# Side-chain substitutions in a nanobody against Spiroplasma proline dipeptidase

Target, Spiroplasma proline dipeptidase (possibly a single domain): MYIINKNEVFTSELVFKNSKFICFMSYVETQQDIINFLAKYKDKSATCNCYAYVIGKRRENIYKTDNGEIRNSAGRAILNNILNKELTNIIVLVIKYAGPVLLGFDSLQTIYGAITRKVIDLAPLTKISEYIKVGILFRPLNEIFVKELLSKYNIKITRRDFYRKNLLYTIIVNKTSNWTHELDALIVKGTIYSYKILR

Starting nanobody: QVQLQESGGGLVQAGGSLRLSCAASGRTSSIVSMGWFRQAPGKEREFVAAILWRGSFTNYADSVKGRFTISRDNAKNTVYLQMNSLKPEDTAVYYCAASVVLTLRGDFTYWGQGTQVTVSS

The site on the target combines strand residues E13, K20, F21, I22, F24, I95 and Y97, helix residues A39, K40 and Y41, and loop residues K42, D43 and S45. Both chains are numbered sequentially, without an antibody numbering scheme.

Every structure and every verdict on binding here comes from computation, not measurement. Each variant is built from, and compared with, the best design so far, called the parent sequence.

## L104->M

Problem: The binder's L104, in CDR3, rests against target Y97. Is L104->M predicted to improve on the parent sequence?

Solution: Yes, it is an improvement, and we keep it. M104 only grazes target D43 and Y97, but the binder's F57 now reaches Y97 while leaving target V15 and F21. Flexible, unbranched methionine may let its neighbors settle more favorably.

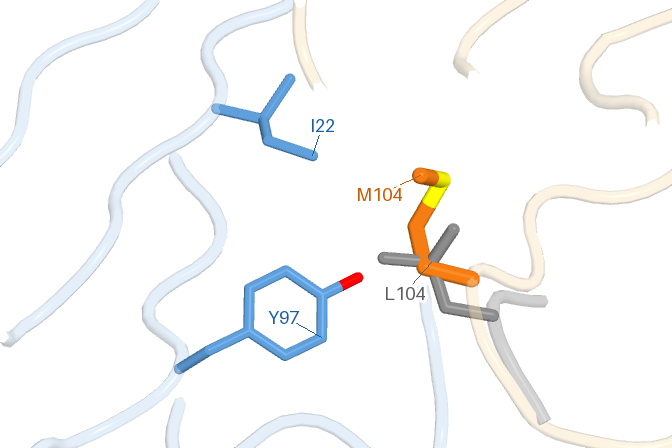
L104->M beside target I22 and Y97, with the old side chain gray, the new one orange and target residues blue. Here and below, any dashes link polar atoms that lie close in one sampled model; the discussion ignores those that don't recur across predictions.

## L102->K

Problem: The binder's L102, in CDR3, lies against target F24, Y41 and D43 and makes a backbone-to-backbone hydrogen bond with K40. Is L102->K a predicted upgrade?

Solution: No, it is a large downgrade, and the complex cannot be modelled reliably. Burying a charge among aromatic rings probably costs more than nearby target D43 can repay.

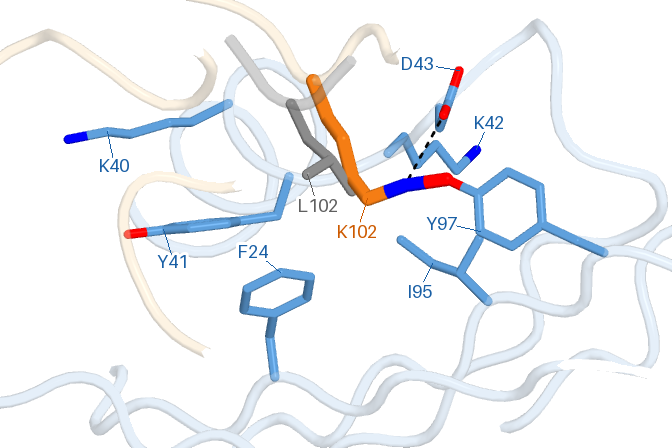
L102->K with target F24, K40, Y41 and D43.

## R54->W

Problem: The binder's R54, in CDR2, has a backbone hydrogen bond to target T11. Does R54->W weaken or strengthen predicted binding?

Solution: It weakens it greatly, leaving no dependable placement for the nanobody. A backbone bond could in principle survive the substitution, so that contact does not explain the loss.

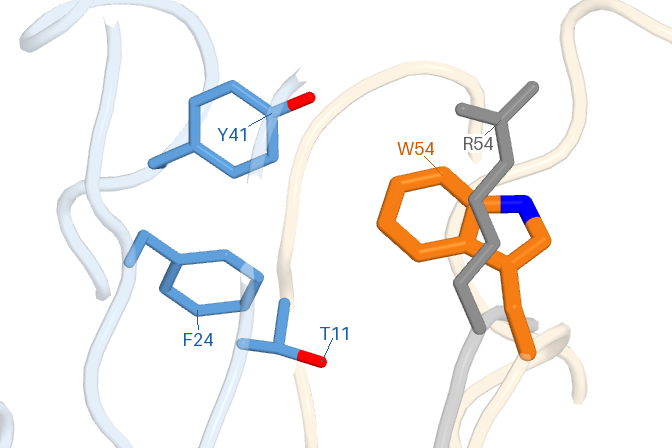
R54->W with target T11, F24 and Y41.

## S56->Y and F57->W

Problem: In CDR2, the binder's S56 and F57 both hydrogen-bond to target E13, and F57 lies against E13, K20, I22 and Y97. Do S56->Y and F57->W together reduce predicted binding?

Solution: Yes, they reduce it, and the binding geometry becomes uncertain. Two enlarged neighbors may crowd the target's strands, though neither can be blamed alone.

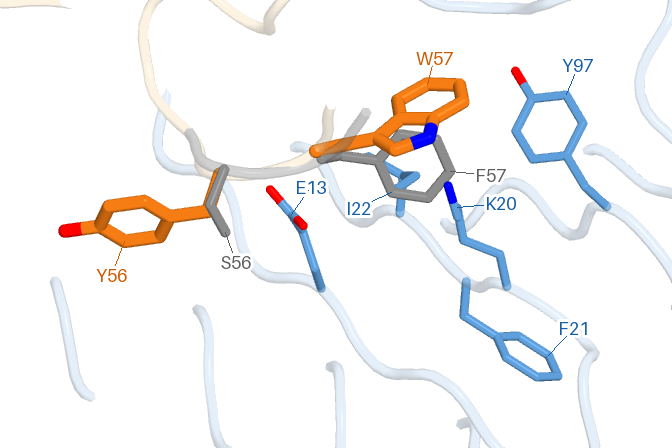
S56->Y and F57->W with target E13, K20, I22 and Y97.

## L102->F

Problem: The binder's L102 still touches target F24, Y41 and D43, with its backbone bonded to K40. Is L102->F expected to improve on the parent sequence?

Solution: Yes, it is an improvement and is carried forward. F102 retains those contacts and adds target I22 and I95, suggesting that the ring fills a hydrophobic pocket more completely. Backbone hydrogen bonds also form from binder T58 to target K20 and from binder M104 to target D43, while binder S56 loses its backbone bond to target E13.

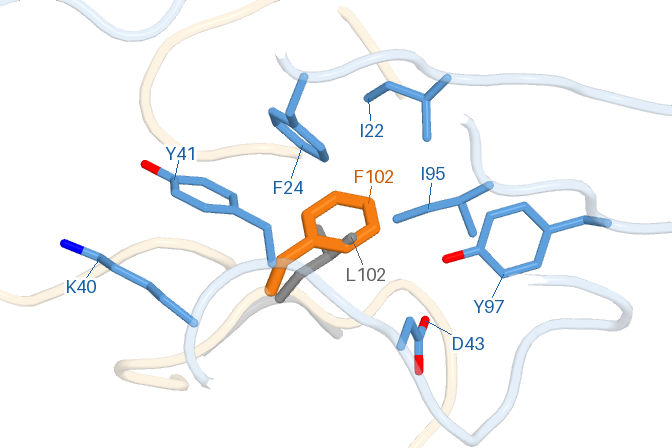
L102->F with target I22, F24, Y41 and I95.

## V32->L

Problem: The binder's V32, in CDR1, now only brushes target K40 and Y41. Is V32->L a predicted upgrade?

Solution: Yes, it is an upgrade and joins the parent sequence. L32 sits snugly against both residues, and binder L52 gains contact with target I22. The extra carbon likely closes a gap to the lysine's hydrocarbon stem and the tyrosine ring.

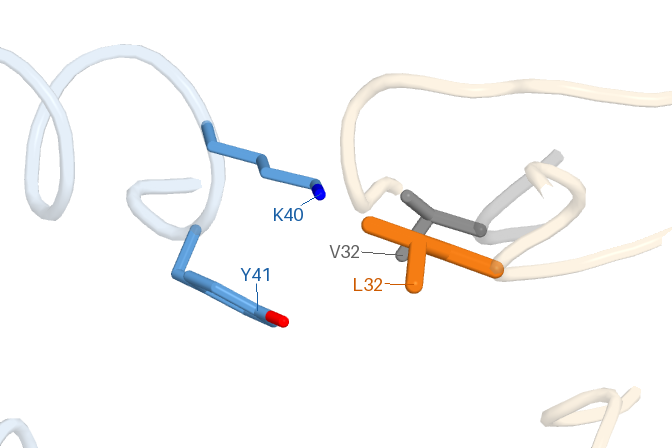
V32->L with target K40 and Y41.

## V100->E and R105->G

Problem: In CDR3, the binder's V100 skims target K40, and R105 skims target D43 and S45. Do V100->E and R105->G weaken or strengthen predicted binding?

Solution: They strengthen it, and both stay. The new residues make equally faint contacts, and binder L52 loosens from target I22, so contacts do not explain the gain. Glutamate may complement target K40, or glycine may ease the loop's turn, but their contributions cannot be separated.

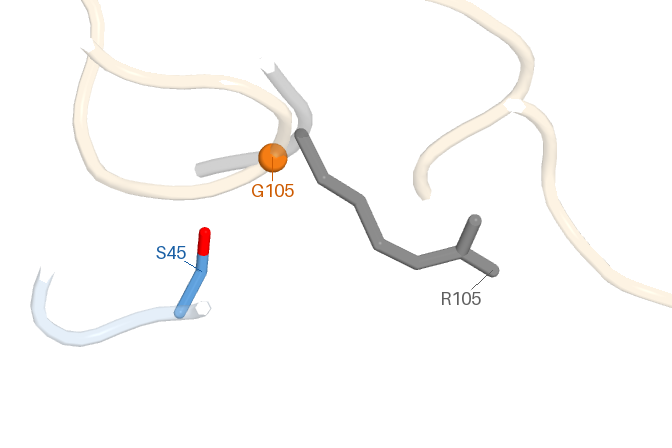
R105->G with target S45.

## M104->L

Problem: The binder's M104 now rests on target Y97 and has a backbone hydrogen bond to D43. Does the reversion M104->L reduce predicted binding?

Solution: Yes, it reduces it sharply, so methionine stays. L104 keeps both contacts, but binder F57 loses target Y97, even as CDR2 gains contacts with target E13, V15 and I22. A branched side chain may disturb the packing around Y97, though the contacts hardly explain so large a drop.

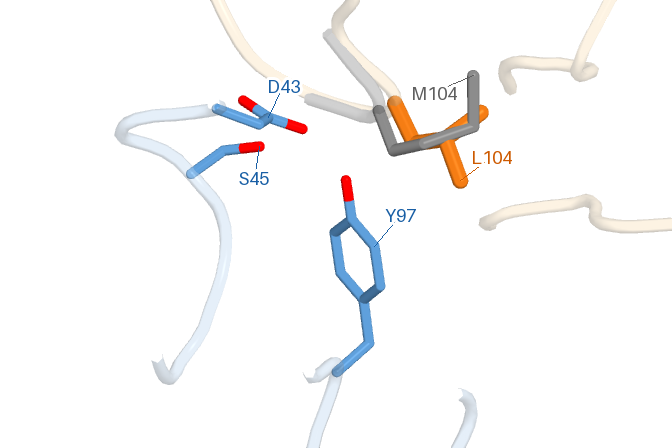
M104->L with target D43, S45 and Y97.

## T58->Y and F102->M

Problem: The binder's T58, in CDR2, hydrogen-bonds to target K20 through backbone and side chain, while F102 occupies the pocket by target F24 and Y41. Are T58->Y and F102->M predicted to improve on the parent sequence?

Solution: No, they are a step backward. Y58 keeps only the backbone bond. M102 remains in the pocket but loses target D43, as does the hydrogen bond from binder T103. Methionine may brace this region less well than a ring, although either substitution could be responsible.

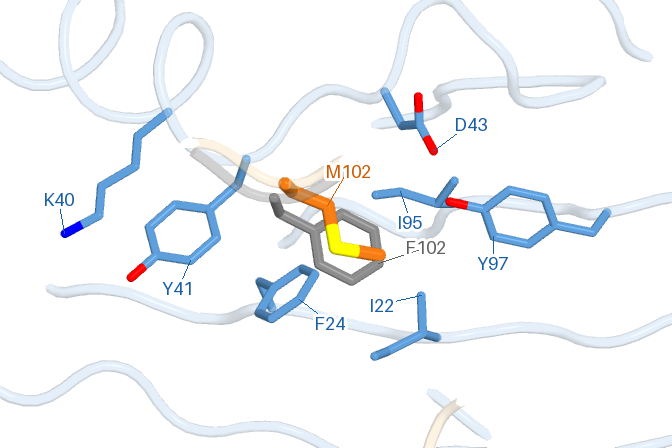
F102->M with target I22, F24, Y41, D43 and I95.

## F57->Y

Problem: The binder's F57 lies across target E13, K20, F21, I22 and Y97. Is F57->Y a predicted upgrade?

Solution: No, it is a large downgrade. Y57 holds target E13, K20 and I22 but loses F21 and Y97. The added hydroxyl probably finds neither room nor a partner, and displaces the ring.

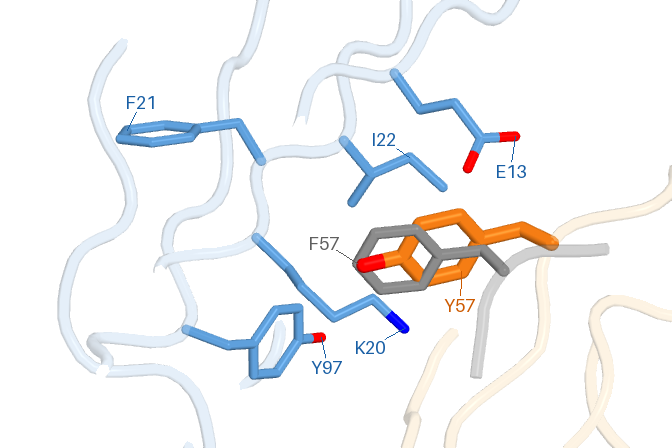
F57->Y with target E13, K20, F21, I22 and Y97.

## T58->A

Problem: The binder's T58 engages target K20 with both backbone and side chain. Does T58->A weaken or strengthen predicted binding?

Solution: Neither; it is about steady, and the parent sequence keeps threonine. A58 preserves the backbone hydrogen bond. The side-chain bond seems worth little, perhaps because water serves the lysine equally well.

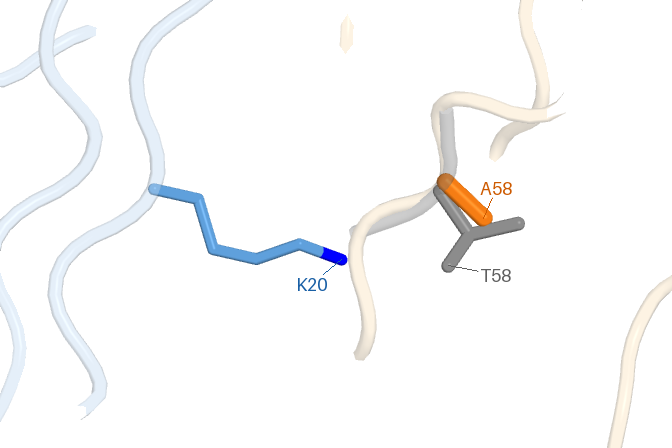
T58->A with target K20.

## T103->P

Problem: The binder's T103, in CDR3, hydrogen-bonds to target D43. Does T103->P reduce predicted binding?

Solution: Yes, it reduces it severely, and no trustworthy arrangement of the complex emerges. Proline has no hydroxyl or backbone NH to donate a hydrogen bond, and its ring may distort the loop next to binder F102.

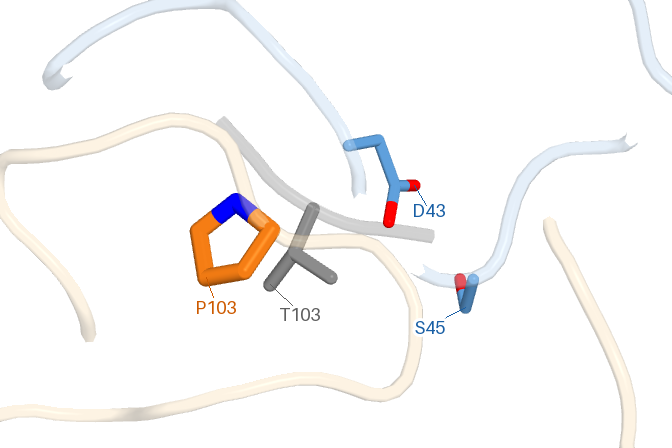
T103->P with target D43 and S45.

## T103->I

Problem: The binder's T103 offers target D43 a hydroxyl on a branched side chain. Is T103->I expected to improve on the parent sequence?

Solution: No, it is a step backward. I103 merely grazes D43, binder G106 loses its backbone bond to target S45, and binder F57 leaves target F21. Isoleucine branches as threonine does, so the missing hydroxyl or the extra bulk is the likely cause.

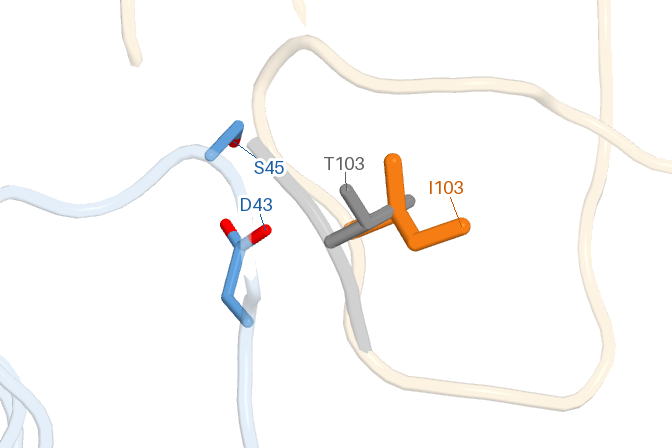
T103->I with target D43 and S45.

## M104->I

Problem: The binder's M104 links target D43, through its backbone, with target Y97, through its side chain. Is M104->I a predicted upgrade?

Solution: No, it is a large downgrade. I104 still meets Y97 but loses the D43 bond. Binder F57 parts from target F21 and Y97, and binder T58 loses its backbone bond to target K20. As with leucine, branching here appears to unsettle CDR2.

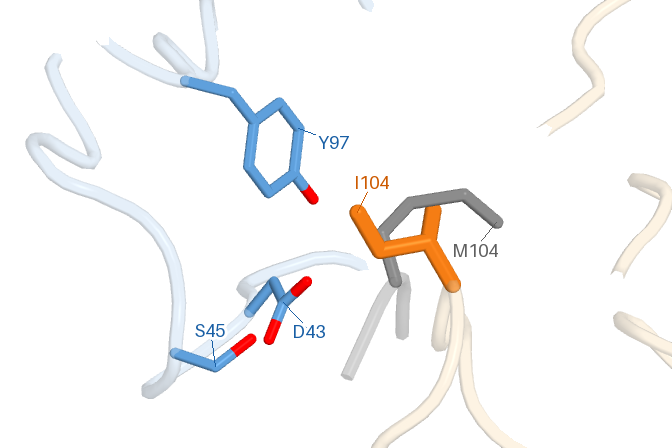
M104->I with target D43, S45 and Y97.

## F57->K and E100->Q

Problem: The binder's F57 covers the target's strands around I22, while E100 lightly touches target K40. Do F57->K and E100->Q weaken or strengthen predicted binding?

Solution: They weaken it greatly, and the nanobody's position becomes uncertain. Trading a well-packed ring for a positive charge beside target K20 is a plausible cause, but neutralizing E100 may also contribute.

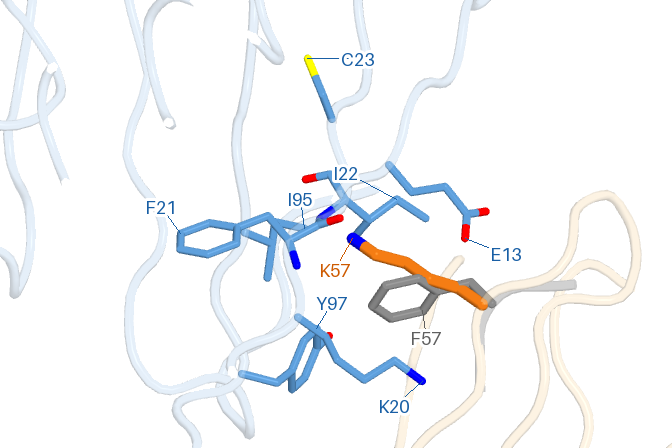
F57->K with target E13, K20, I22 and Y97, the variant laid onto the earlier design's pose.

## G105->E

Problem: The binder's G105 makes only glancing contact with target D43 and S45. Does G105->E reduce predicted binding?

Solution: Yes, it reduces it, even though E105 gains a backbone hydrogen bond to target S45. Repulsion from target D43, or the loss of glycine's backbone freedom, may outweigh that bond.

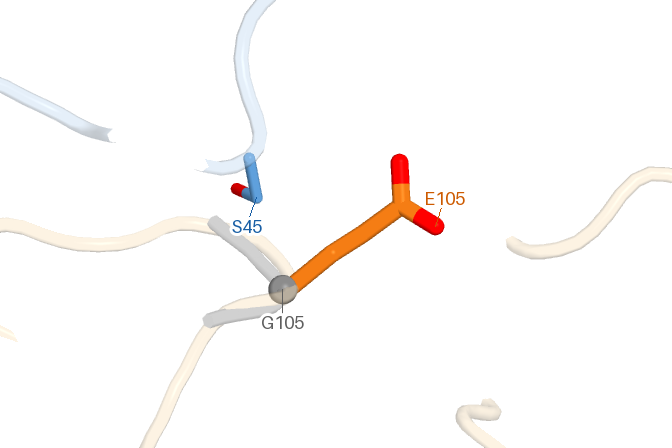
G105->E with target S45.

## F57->M and N59->Y

Problem: The binder's F57 spans target E13, K20, F21, I22 and Y97, while N59, also in CDR2, brushes K20 and Y97. Are F57->M and N59->Y predicted to improve on the parent sequence?

Solution: No, they are a step backward. Y59 leans on target Y97, and M57 keeps K20, I22 and Y97 and gains a backbone bond to E13, but no longer presses against E13 or F21. The lost flat ring may matter most, though the pair leaves that unresolved.

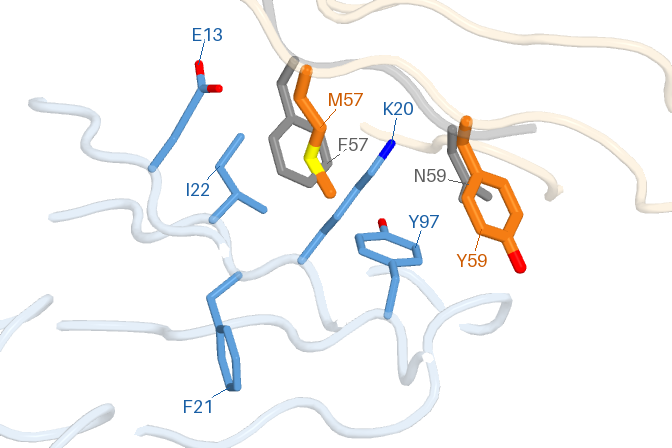
F57->M and N59->Y with target E13, K20, F21, I22 and Y97.

## L52->S and T103->D

Problem: The binder's L52, in CDR2, skims target I22, and T103 hydrogen-bonds to target D43. Are L52->S and T103->D a predicted upgrade?

Solution: No, they are a large downgrade, with no reliable model of the complex. Aspartate would probably repel target D43, and serine removes hydrophobic surface near I22; either or both could be at fault.

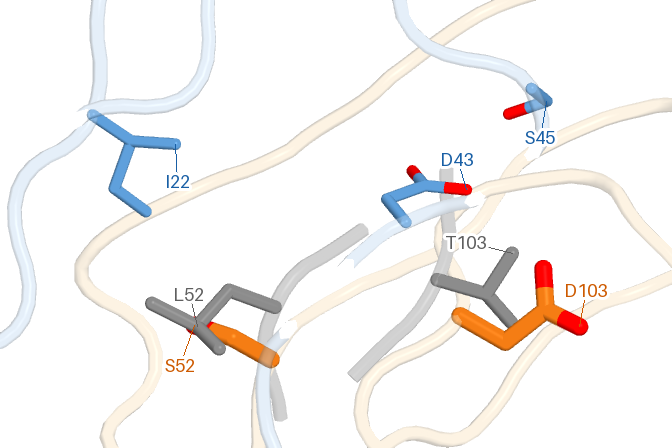
L52->S and T103->D with target I22, D43 and S45.

## What this target wants from a binder

The best design carries V32->L, V100->E, L102->F, L104->M and R105->G. It is predicted to bind far better than the start, with a confidently modelled interface.

Final nanobody: QVQLQESGGGLVQAGGSLRLSCAASGRTSSILSMGWFRQAPGKEREFVAAILWRGSFTNYADSVKGRFTISRDNAKNTVYLQMNSLKPEDTAVYYCAASEVFTMGGDFTYWGQGTQVTVSS

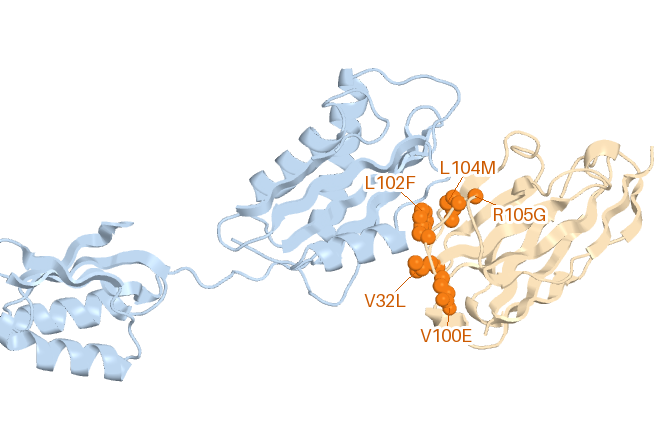
The whole final complex, with the target pale blue, the binder pale orange and side chains that differ from the start as orange spheres.

The predictions favor phenylalanine at two binder positions: 102, in the pocket of target I22, F24, Y41 and I95, and 57, across the strands near K20 and F21. They also favor flexible methionine at 104 beside target Y97, and leucine at 32 against target K40 and Y41.

Around this core, they favor a small hydrogen-bond donor, threonine, at binder 103 for target D43. Backbone bonds tie binder 58, 102, 104 and 106 to target K20, K40, D43 and S45, respectively, and alanine serves about as well as threonine at 58. E100 and G105 are supported as a pair.

The predictions argue against lysine at binder 102, tyrosine at 57, branched side chains at 104, proline or isoleucine at 103, glutamate at 105 and tryptophan at 54.